# Strands, Loops and Side Chains: A Minibinder Against an Archaeal DNA-Repair Methyltransferase

The target is the constitutive methylated-DNA--protein-cysteine methyltransferase from Archaea, possibly a single domain of it.

Target sequence: MVSFRCFEENKNTVLDQVRFFVNETDALNYILREKLEIFEDNSLTDCKEILALKELILNYLSGKNFNLFDSIKALNINLAEEEKFTTEFSRNVIKSLINLDRGEKTTYSEIGAKIGSKAYRAIGNVLRKNPLPLIIPCHRVLKKSGDIGGFMGESDKSWQVNLKKNLLKIEESN

Starting binder sequence: MIELRIIPFGKDEDGNDLFAIIKEDEDSDYIYYYLVKKTPDGIFKVYPFRRFKKDPIFLQKKRPPKKFKSFEDLLQFILEDN

The predicted pose of the binder on its target:
């Protein structure tokens, strides 16, 4: 299960959250406990950009080979990552992830080398705060040992780690 | 045939009772969700949405809840919604 949260701001569609869930019940419980902001827009009709976003996500998860981030940016969808990553350090970490091609993998130390920093725990904290997993590909960051590492704040033998493995497997298919 | 499932989630910090009503229609390609916060004073705040049965994807929109003063009014809305 994956949830995409969108809203309209100044006639632009903004995607501000992507979240994975093991099952439907967990997804519903999480969504309901969130602070749901009230829009003045009473439309229940899905807009063209939101339907296109769904199609891109389904195509990507089915194994189609394309750059998901670039394709979503082409839909005139604003990604709300800038609000979460306000420091130059965090923005540089996120840029290094976005520049990874599909099927490419990296490590915390390789990210550190790219951005001129040895603050590997701080890099890990930036990845943990990623509001747009899948689209900003934090799942492509491994331990330098080659071990899969954690995903979405969980480590070893969790459903989150299994999902990370499956995403990497999808991206290895041509 | 229409099936309704109610899933309770307990209370939130404000004392609202939280639950979901899931509407499944054998003849529809969609599953309908009604996320409910029942306030301590008895108002049902409802956030409706739907998804394709075959898609593991929720598309959330931030929007005002629909409000009902009774569970019976909420059920009538749910059964008439499409």
């Amino acid at each position: 299960m994956v949830s995409f949260r969108c809203f309209e701001e100044n006639k632009n569609t903004v995607l501000d959250q992507v979240r994975f869930f093991v099952n439907e019940t967990d997804a519903l419980n999480y969504i309901l406990r969130e602070k749901l902001e009230i829009f003045e827009d009473n439309s229940l009709t899905d807009c063209k950009e939101i339907l296109a976003l769904k199609e891109l996500i389904l195509n990507y998860l089915s194994g189609k080979n394309f750059n998901l981030f670039d394709s979503i940016k082409a839909l005139n969808i604003n990604l709300a990552e800038e609000e979460k990553f306000t420091t130059e350090f965090s923005r540089n970490v996120i840029k290094s992830l976005i520049n990874l091609d599909r099927g490419e993998k990296t490590t915390y130390s390789e990210i550190g080398a790219k951005i001129g920093s040895k603050a590997y725990r701080a890099i890990g904290n930036v990845l943990r705060k990623n509001p747009l997993p899948l689209i900003i590909p934090c799942h492509r960051v491994l331990k330098k040992s080659g071990d899969i590492g954690g995903f979405m704040g969980e480590s070893d033998k969790s459903w989150q780690v299994n999902l990370k493995k499956n995403l990497l497997k999808i991206e290895e298919s041509n | 045939m229409i099936e309704l499932r109610i899933i309770p989630f307990g209370k939130d910090e404000d004392g609202n009772d939280l639950f979901a009503i899931i509407k499944e229609d054998e003849d529809s390609d969609y599953i309908y969700y009604y996320l409910v916060k029942k306030t301590p004073d008895g108002i049902f705040k409802v956030y409706p949405f739907r998804r394709f049965k075959k898609d593991p994807i929720f598309l959330q929109k931030k929007r005002p809840p629909k409000k009902f003063k009774s569970f019976e009014d909420l059920l009538q809305f749910i059964l008439e919604d499409n």

Every structure here is a computer prediction, and "better" or "worse" binding is judged from how the predicted interface scores, not from any measurement.

## The outer strands and the edge strand

Round 1 combines Phe9His on binder strand 1 with Leu35Glu on strand 3. Computed binding goes down sharply, so the starting design remains the best design so far. Phe9 had rested on target Thr25, Leu28 and Asn29, and Leu35 on target Leu28, Ile31 and Leu32. With both replacements the predicted complex no longer settles, leaving no new contacts to read. A negative charge placed among leucines and isoleucine is a likely contributor, but the pair was not separated.

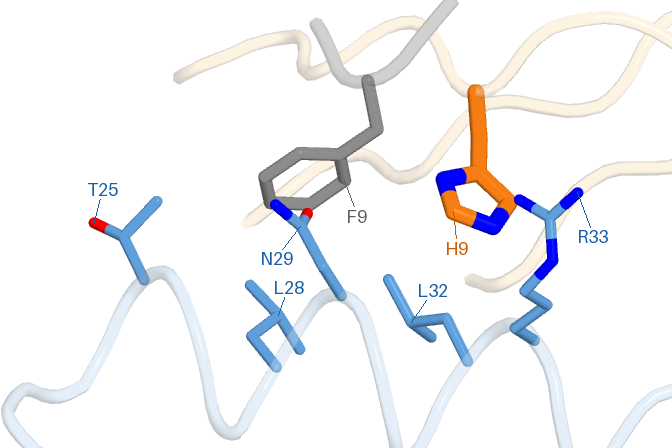
Phe9His is shown with target Thr25, Leu28, Asn29, Leu32 and Arg33; the old side chain is gray, the new one orange and the target's residues blue. Each close-up shows one of several predicted models, with close polar atoms joined by dashes; some don't hold up in repeat predictions, and the text doesn't count them.

Round 2 joins Gln60Met, on strand 5, + Lys62Pro, in the loop just after it. Computed binding stays about level, and neither replacement is kept. Gln60 had made a hydrogen bond to target Ser3; Met60 gives that up, adds contact with target Ile38 and keeps the backbone hydrogen bonds with target Phe4 and Cys6. Pro62 loses the salt bridge that Lys62 made with target Asp16, along with its contacts to Arg5, Phe7 and Phe39. The greasy contact gained at 60 may offset some of what is lost, though the pair cannot show this.

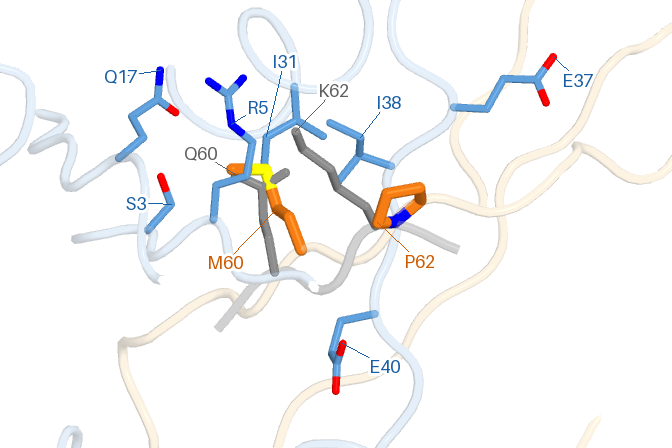
Gln60Met + Lys62Pro are shown with target Ser3, Arg5, Gln17, Ile31, Glu37, Ile38 and Glu40.

In round 3 the single replacement is Tyr47Leu, on strand 4. It is expected to leave affinity essentially unchanged, and the best design so far keeps Tyr47. Both side chains lie against target Leu36. Leucine is smaller but still nonpolar, which probably explains why it can stand in for the tyrosine ring.

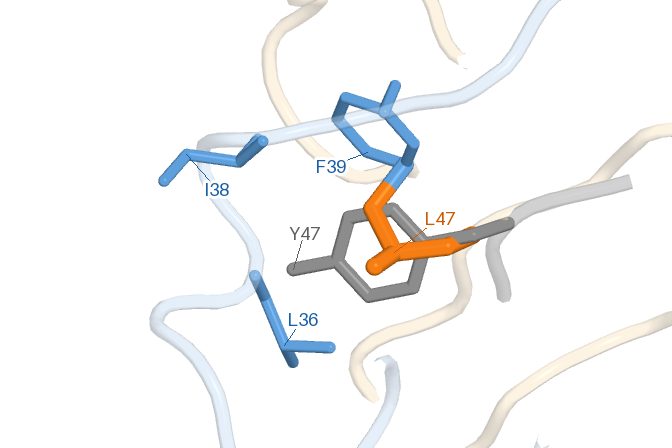
Tyr47Leu is shown with target Leu36, Ile38 and Phe39.

Round 4 brings Tyr47Phe + Ile57Trp + Gln60Tyr + Pro64Thr. Together they are expected to enhance affinity, and all four carry forward into a new best design. Phe47 touches target Glu37 as well as Leu36. Trp57 reaches target Lys54 while holding on to Val2, Phe4 and Ile57. Tyr60 trades the hydrogen bond to Ser3 for one to target Glu34, and adds contacts with Phe4 and Leu36. Thr64, in the loop after strand 5, makes a side-chain hydrogen bond to the backbone of target Ile38. There is a cost too: binder Asp55 loses its salt bridge with target Lys54. Tyrosine can offer both an aromatic ring and a hydroxyl, which may help at 60, but the gain belongs to the group and cannot be divided.

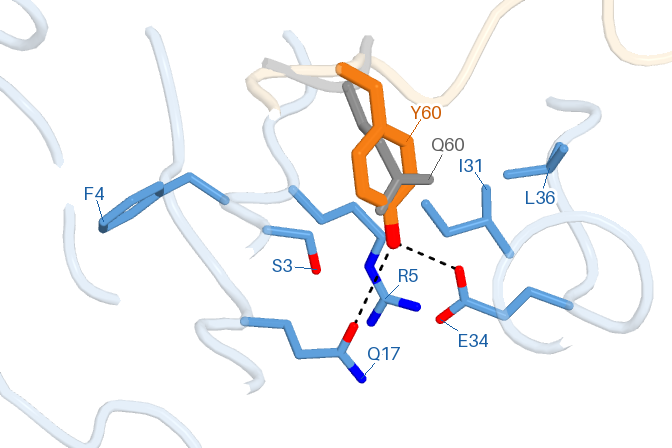
Gln60Tyr is shown with target Ser3, Phe4, Arg5, Gln17, Ile31, Glu34 and Leu36.

## The edge strand and the loop before it

Round 5 tests Leu18Phe, on strand 2, + Tyr60His. Computed binding goes down, and both are dropped. Phe18 keeps Leu18's contacts with target Leu32 and Arg33 and adds Leu36. Position 60 fares differently: His60 comes only lightly near target Cys6, Lys35 and Phe39, and loses both the backbone hydrogen bonds to Phe4 and Cys6 and the side-chain one to Glu34. The binder also shifts on the target. Histidine's smaller, more polar ring may hold this spot less well than tyrosine, yet the shift and the second replacement keep the cause open.

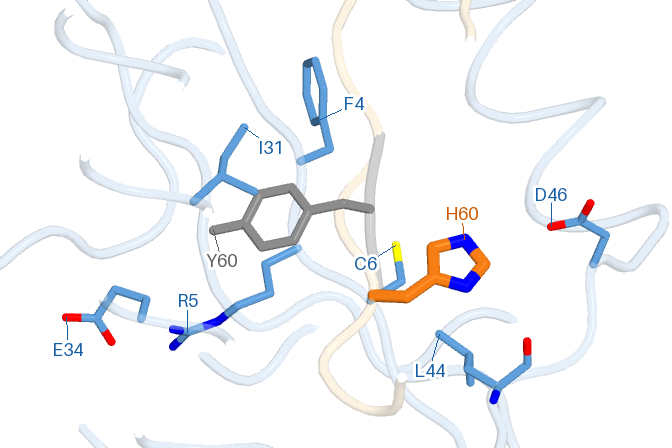
Tyr60His is shown with target Phe4, Arg5, Cys6, Ile31, Glu34, Leu44 and Asp46.

Round 6 makes one replacement, Pro56Asn, in the loop leading into strand 5. Computed binding goes up by a large margin, and Asn56 joins the best design so far. Pro56 had only grazed target Met1 and Val2; Asn56 forms a backbone-to-backbone hydrogen bond with Val2. Nearby, binder Arg51 gains contact with Met1, while Phe58 gives up Glu24 and Leu28. Proline is the more rigid residue, so its removal may let the backbone settle against the target. The starting model did show the same bond with proline present, however, so the contacts do not fully account for so large a gain.

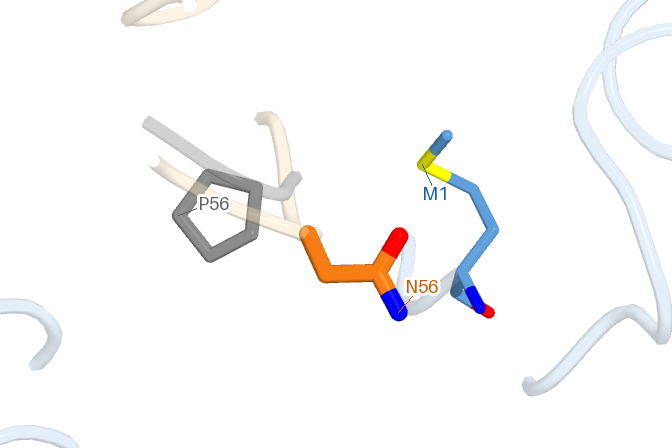
Pro56Asn is shown with target Met1.

Round 7 pairs Asp55Val, in the same loop, with Leu59Val, on strand 5. The pair is expected to enhance affinity, and both valines carry forward. Position 55 is only lightly near target Leu58 before and after. Val59 keeps Leu59's contacts with target Phe4, Leu53 and Lys54 but releases Cys6 and Ile50. Elsewhere, binder Lys61 now reaches Ile50 and Arg63 reaches Leu44. An uncharged valine probably suits the neighborhood of Leu58 better than an aspartate does, but the contacts change too little to prove it.

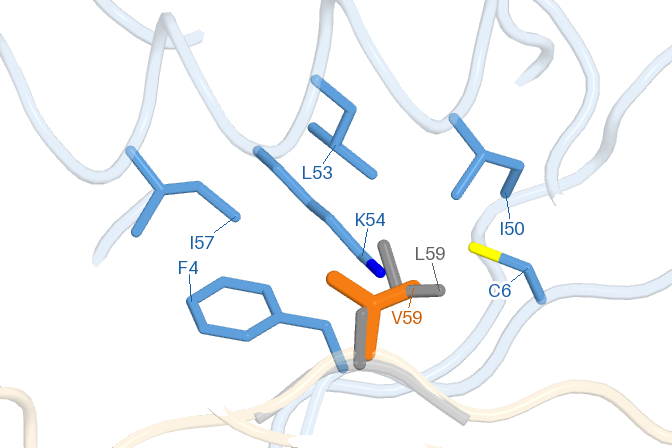
Leu59Val is shown with target Phe4, Cys6, Ile50, Leu53, Lys54 and Ile57.

Round 8 is Trp57Ile + Thr64Pro, which returns two positions to their starting residues. Computed binding falls steeply, and the best design so far keeps Trp57 and Thr64. Trp57 had covered target Val2, Phe4, Lys54, Ile57, Leu58 and Leu61; Ile57 loses Lys54 and Leu58. Thr64 had bonded backbone to backbone with target Ile38, and its side chain had bonded to the backbones of Ile38 and Asp41. Pro64 retains only contact with Ile38. A smaller side chain at 57 and fewer hydrogen bonds at 64 both plausibly hurt, in unknown proportion.

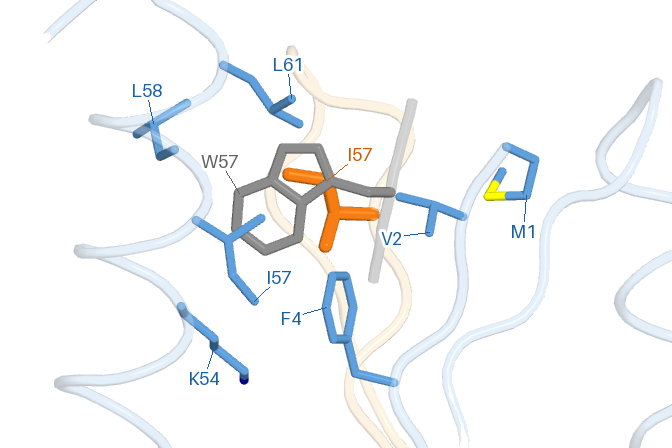
Trp57Ile is shown with target Met1, Val2, Phe4, Lys54, Ile57, Leu58 and Leu61.

## The middle strand and the aromatic pair on strand 5

Round 9 changes only strand 3, with Leu35Phe. It is expected to reduce affinity, and Leu35 stays. Oddly, Phe35 touches more of the target than leucine did, adding Leu28 and Leu36 to Ile31 and Leu32. The one loss listed elsewhere is binder Lys66's contact with target Leu44. The contacts do not explain the result; they do show that more contact is not always better.

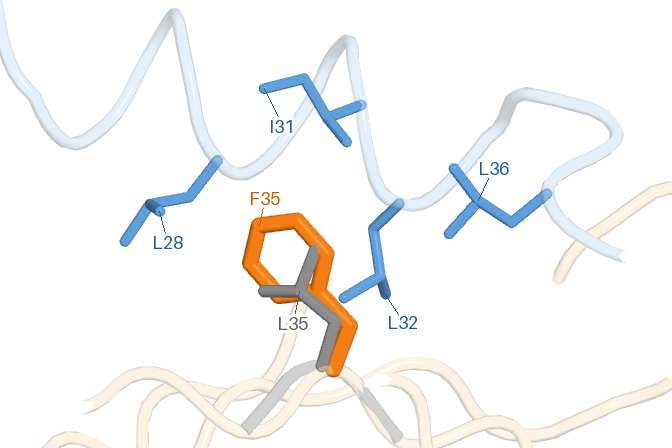
Leu35Phe is shown with target Leu28, Ile31, Leu32 and Leu36.

Round 10 sets Val36Asp, on strand 3, beside Phe58His, on strand 5. Computed binding goes down heavily, and neither is kept. Val36 had been only lightly near target Leu32. Phe58 had pressed against target Met1, Ser3, Ala27 and Ile31, with backbone hydrogen bonds to Val2 and Phe4. The predicted complex now loses its definite arrangement. Putting a more polar ring into Phe58's largely nonpolar surroundings is a plausible cause, though Val36Asp may share it.

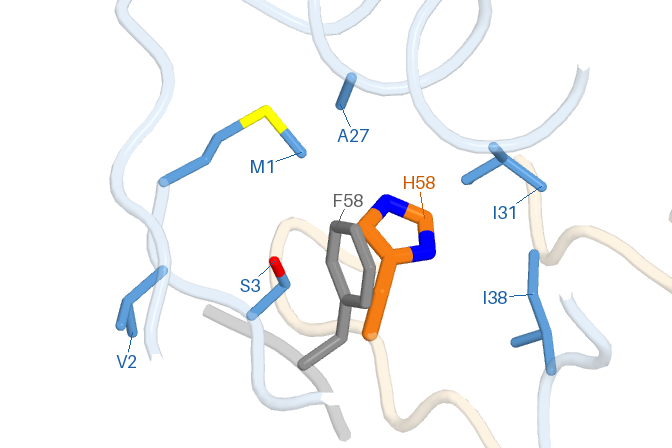
Phe58His is shown with target Met1, Val2, Ser3, Ala27, Ile31 and Ile38.

Round 11 carries Trp57Phe + Lys61Tyr + Lys62Pro + Arg63Ser. The set is expected to reduce affinity greatly, and the best design so far is unchanged. Phe57 still touches all six target residues that Trp57 did. The visible losses lie further along. Tyr61 gives up a salt bridge with target Asp41, and Pro62 a backbone hydrogen bond with Cys6. Ser63 loses side-chain hydrogen bonds to the backbones of Asn42 and Ser43, though its own backbone still bonds with Leu36 and Ile38. Removing three positive charges at once probably weakens the hold on this partly acidic loop, but no single replacement can be blamed.

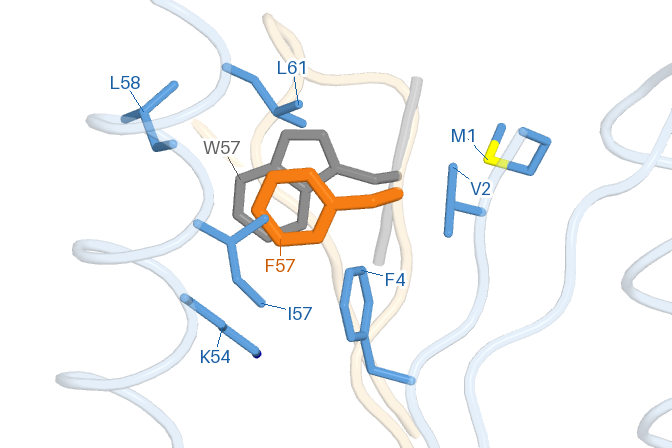
Trp57Phe is shown with target Met1, Val2, Phe4, Lys54, Ile57, Leu58 and Leu61.

Round 12 gathers Asp12Glu, Ala20Leu, Trp57Met and Arg63Lys, from strands 1, 2 and 5 and the loop after strand 5. Computed binding drops a long way, so none is adopted. Asp12 and Ala20 had been only lightly near the target, at Arg33 and at Leu28 and Leu32; Trp57 and Arg63 had been far more engaged. No dependable arrangement emerges, so the new contacts are unknown. Losing tryptophan's broad ring is one candidate among four.

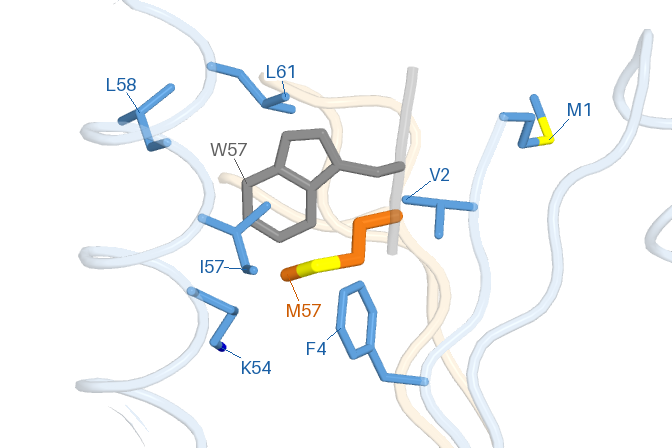
Trp57Met is shown with target Met1, Val2, Phe4, Lys54, Ile57, Leu58 and Leu61.

## The periphery and the charged end of strand 5

Round 13 consists of Ile22Val, on strand 2, + Phe49Tyr, on strand 4. Computed binding goes down, and both are set aside. These are marginal positions: Val22 stays near target Leu28 but leaves Glu24, while Tyr49 moves from the vicinity of Leu28 to that of Leu36. Binder Lys61 also loses Ile50, and Lys62 loses Arg5. Valine's smaller size may matter slightly, but such small shifts explain the drop poorly.

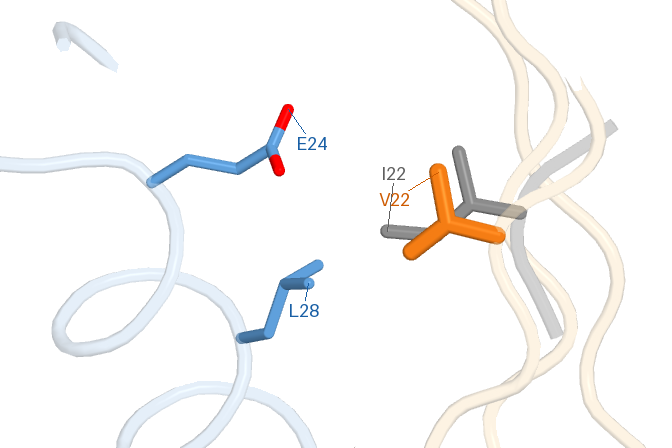
Ile22Val is shown with target Glu24 and Leu28.

Round 14 applies Lys11Arg + Leu18Val + Lys61Arg + Lys62Arg. Computed binding barely moves, and the best design so far stands. Arg11 keeps the backbone hydrogen bond to target Arg33, and Val18 keeps Leu32 but not Arg33. Arg61 still touches Cys6 and Ile50 without the salt bridge to Asp41. Arg62 adds a side-chain hydrogen bond to the backbone of Lys35. Positive charge is preserved at 11, 61 and 62, which probably helps the set break even.

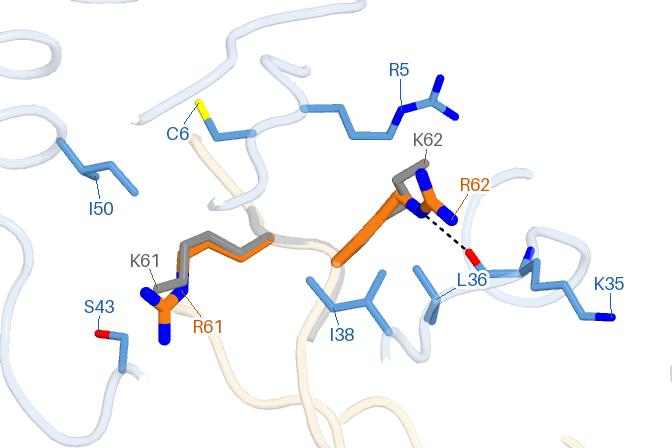
Lys62Arg + Lys61Arg are shown with target Arg5, Cys6, Lys35, Leu36, Ile38, Ser43 and Ile50.

Round 15 is Phe9Gly alone. The predicted affinity is about the same, and Phe9 is retained. The ring's contacts with target Thr25, Leu28, Asn29 and Leu32 vanish, yet residue 9 keeps its backbone hydrogen bond to Arg33. Binder Ala20 and Ile22 move onto Leu28, which may make up for part of the missing ring.

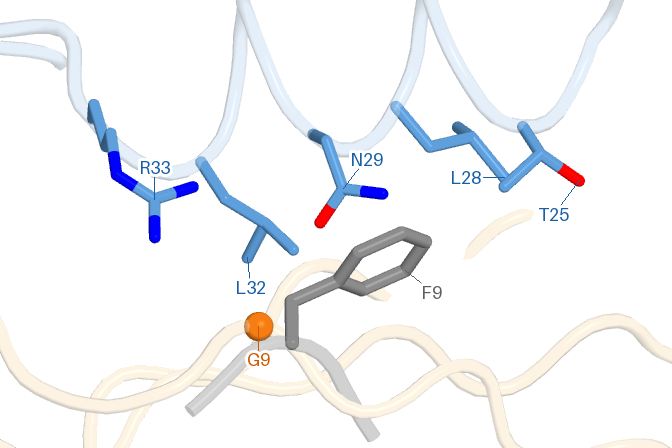
Phe9Gly is shown with target Thr25, Leu28, Asn29, Leu32 and Arg33.

Round 16 unites Leu18Phe + Lys45Phe + Phe58Trp + Lys61Glu. Computed binding goes down severely, and none of the four is kept. Trp58 actually gains, touching target Glu24 and Leu28 and forming a side-chain hydrogen bond to Ser3, while Phe18 matches Leu18's contacts. The charged positions lose: Phe45 abandons Lys45's salt bridge with target Glu37, and Glu61 replaces the partner of Asp41 with another negative charge. That loss of charge pairing is the likeliest reason, though the four remain unseparated.

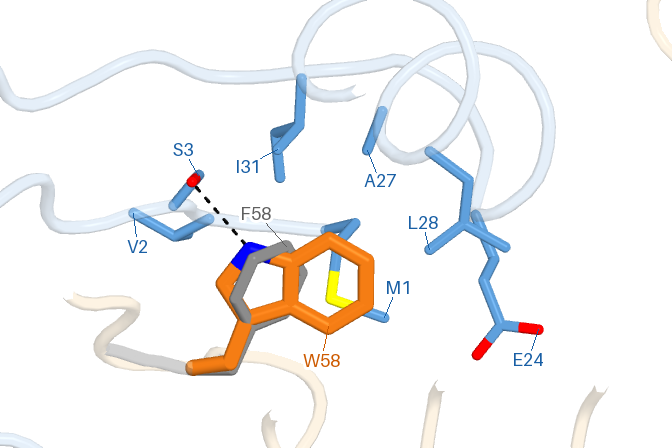
Phe58Trp is shown with target Met1, Val2, Ser3, Glu24, Ala27, Leu28 and Ile31.

## What this target wants from a binder

The best design overall is the one that emerged from round 7. It differs from the start by Tyr47Phe, Asp55Val, Pro56Asn, Ile57Trp, Leu59Val, Gln60Tyr and Pro64Thr, and its computed binding is far better.

Final binder sequence: MIELRIIPFGKDEDGNDLFAIIKEDEDSDYIYYYLVKKTPDGIFKVFPFRRFKKVNWFVYKKRTPKKFKSFEDLLQFILEDN

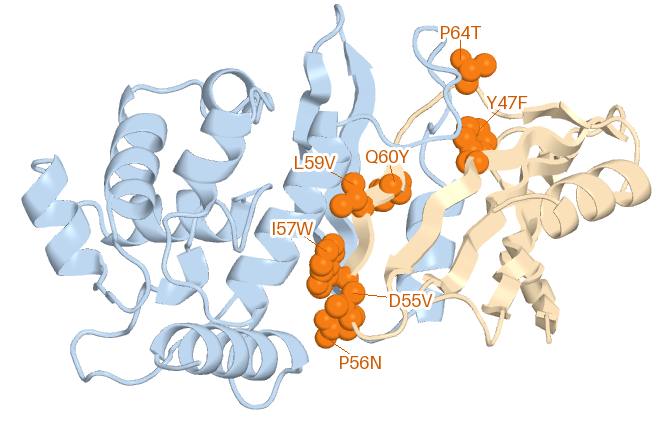
The whole final complex is shown with the target in pale blue, the binder in pale orange and the side chains that differ from the start as orange spheres.

The predictions favor a binder whose fifth strand lines up with the target's first, through backbone hydrogen bonds to Val2, Phe4 and Cys6. Asparagine at 56 is the clearest single lesson, since it was tested alone. Around it, the best design has tryptophan at 57 facing Ile57, Leu58 and Leu61, phenylalanine at 58 against Met1, Ala27 and Ile31, and tyrosine at 60 near Ile31, Leu36 and Glu34. Each alternative tried at 57 and 58 came in a losing combination, so these preferences are consistent but not isolated. Valines at 55 and 59 are supported only as a pair.

Leucine suits position 35, facing Ile31 and Leu32: phenylalanine alone is predicted to be worse, and glutamate appeared in a losing pair. For the target's loop from Glu34 to Asp46, the predictions favor positive charge at 45 and 61, near Glu37 and Asp41, and hydrogen-bonding side chains at 63 and 64. Arginine seems acceptable at 61 and 62. The evidence on proline at 62 is mixed, level in one combination and part of a large loss in another.

Other positions are more forgiving. Phe9 can become glycine, and Tyr47 could become leucine in the starting design, with little predicted change. The things to avoid, as far as these predictions go, are acids facing the leucine-rich helix or Asp41, and the loss of several charged or hydrogen-bonding side chains at once near the target's loop.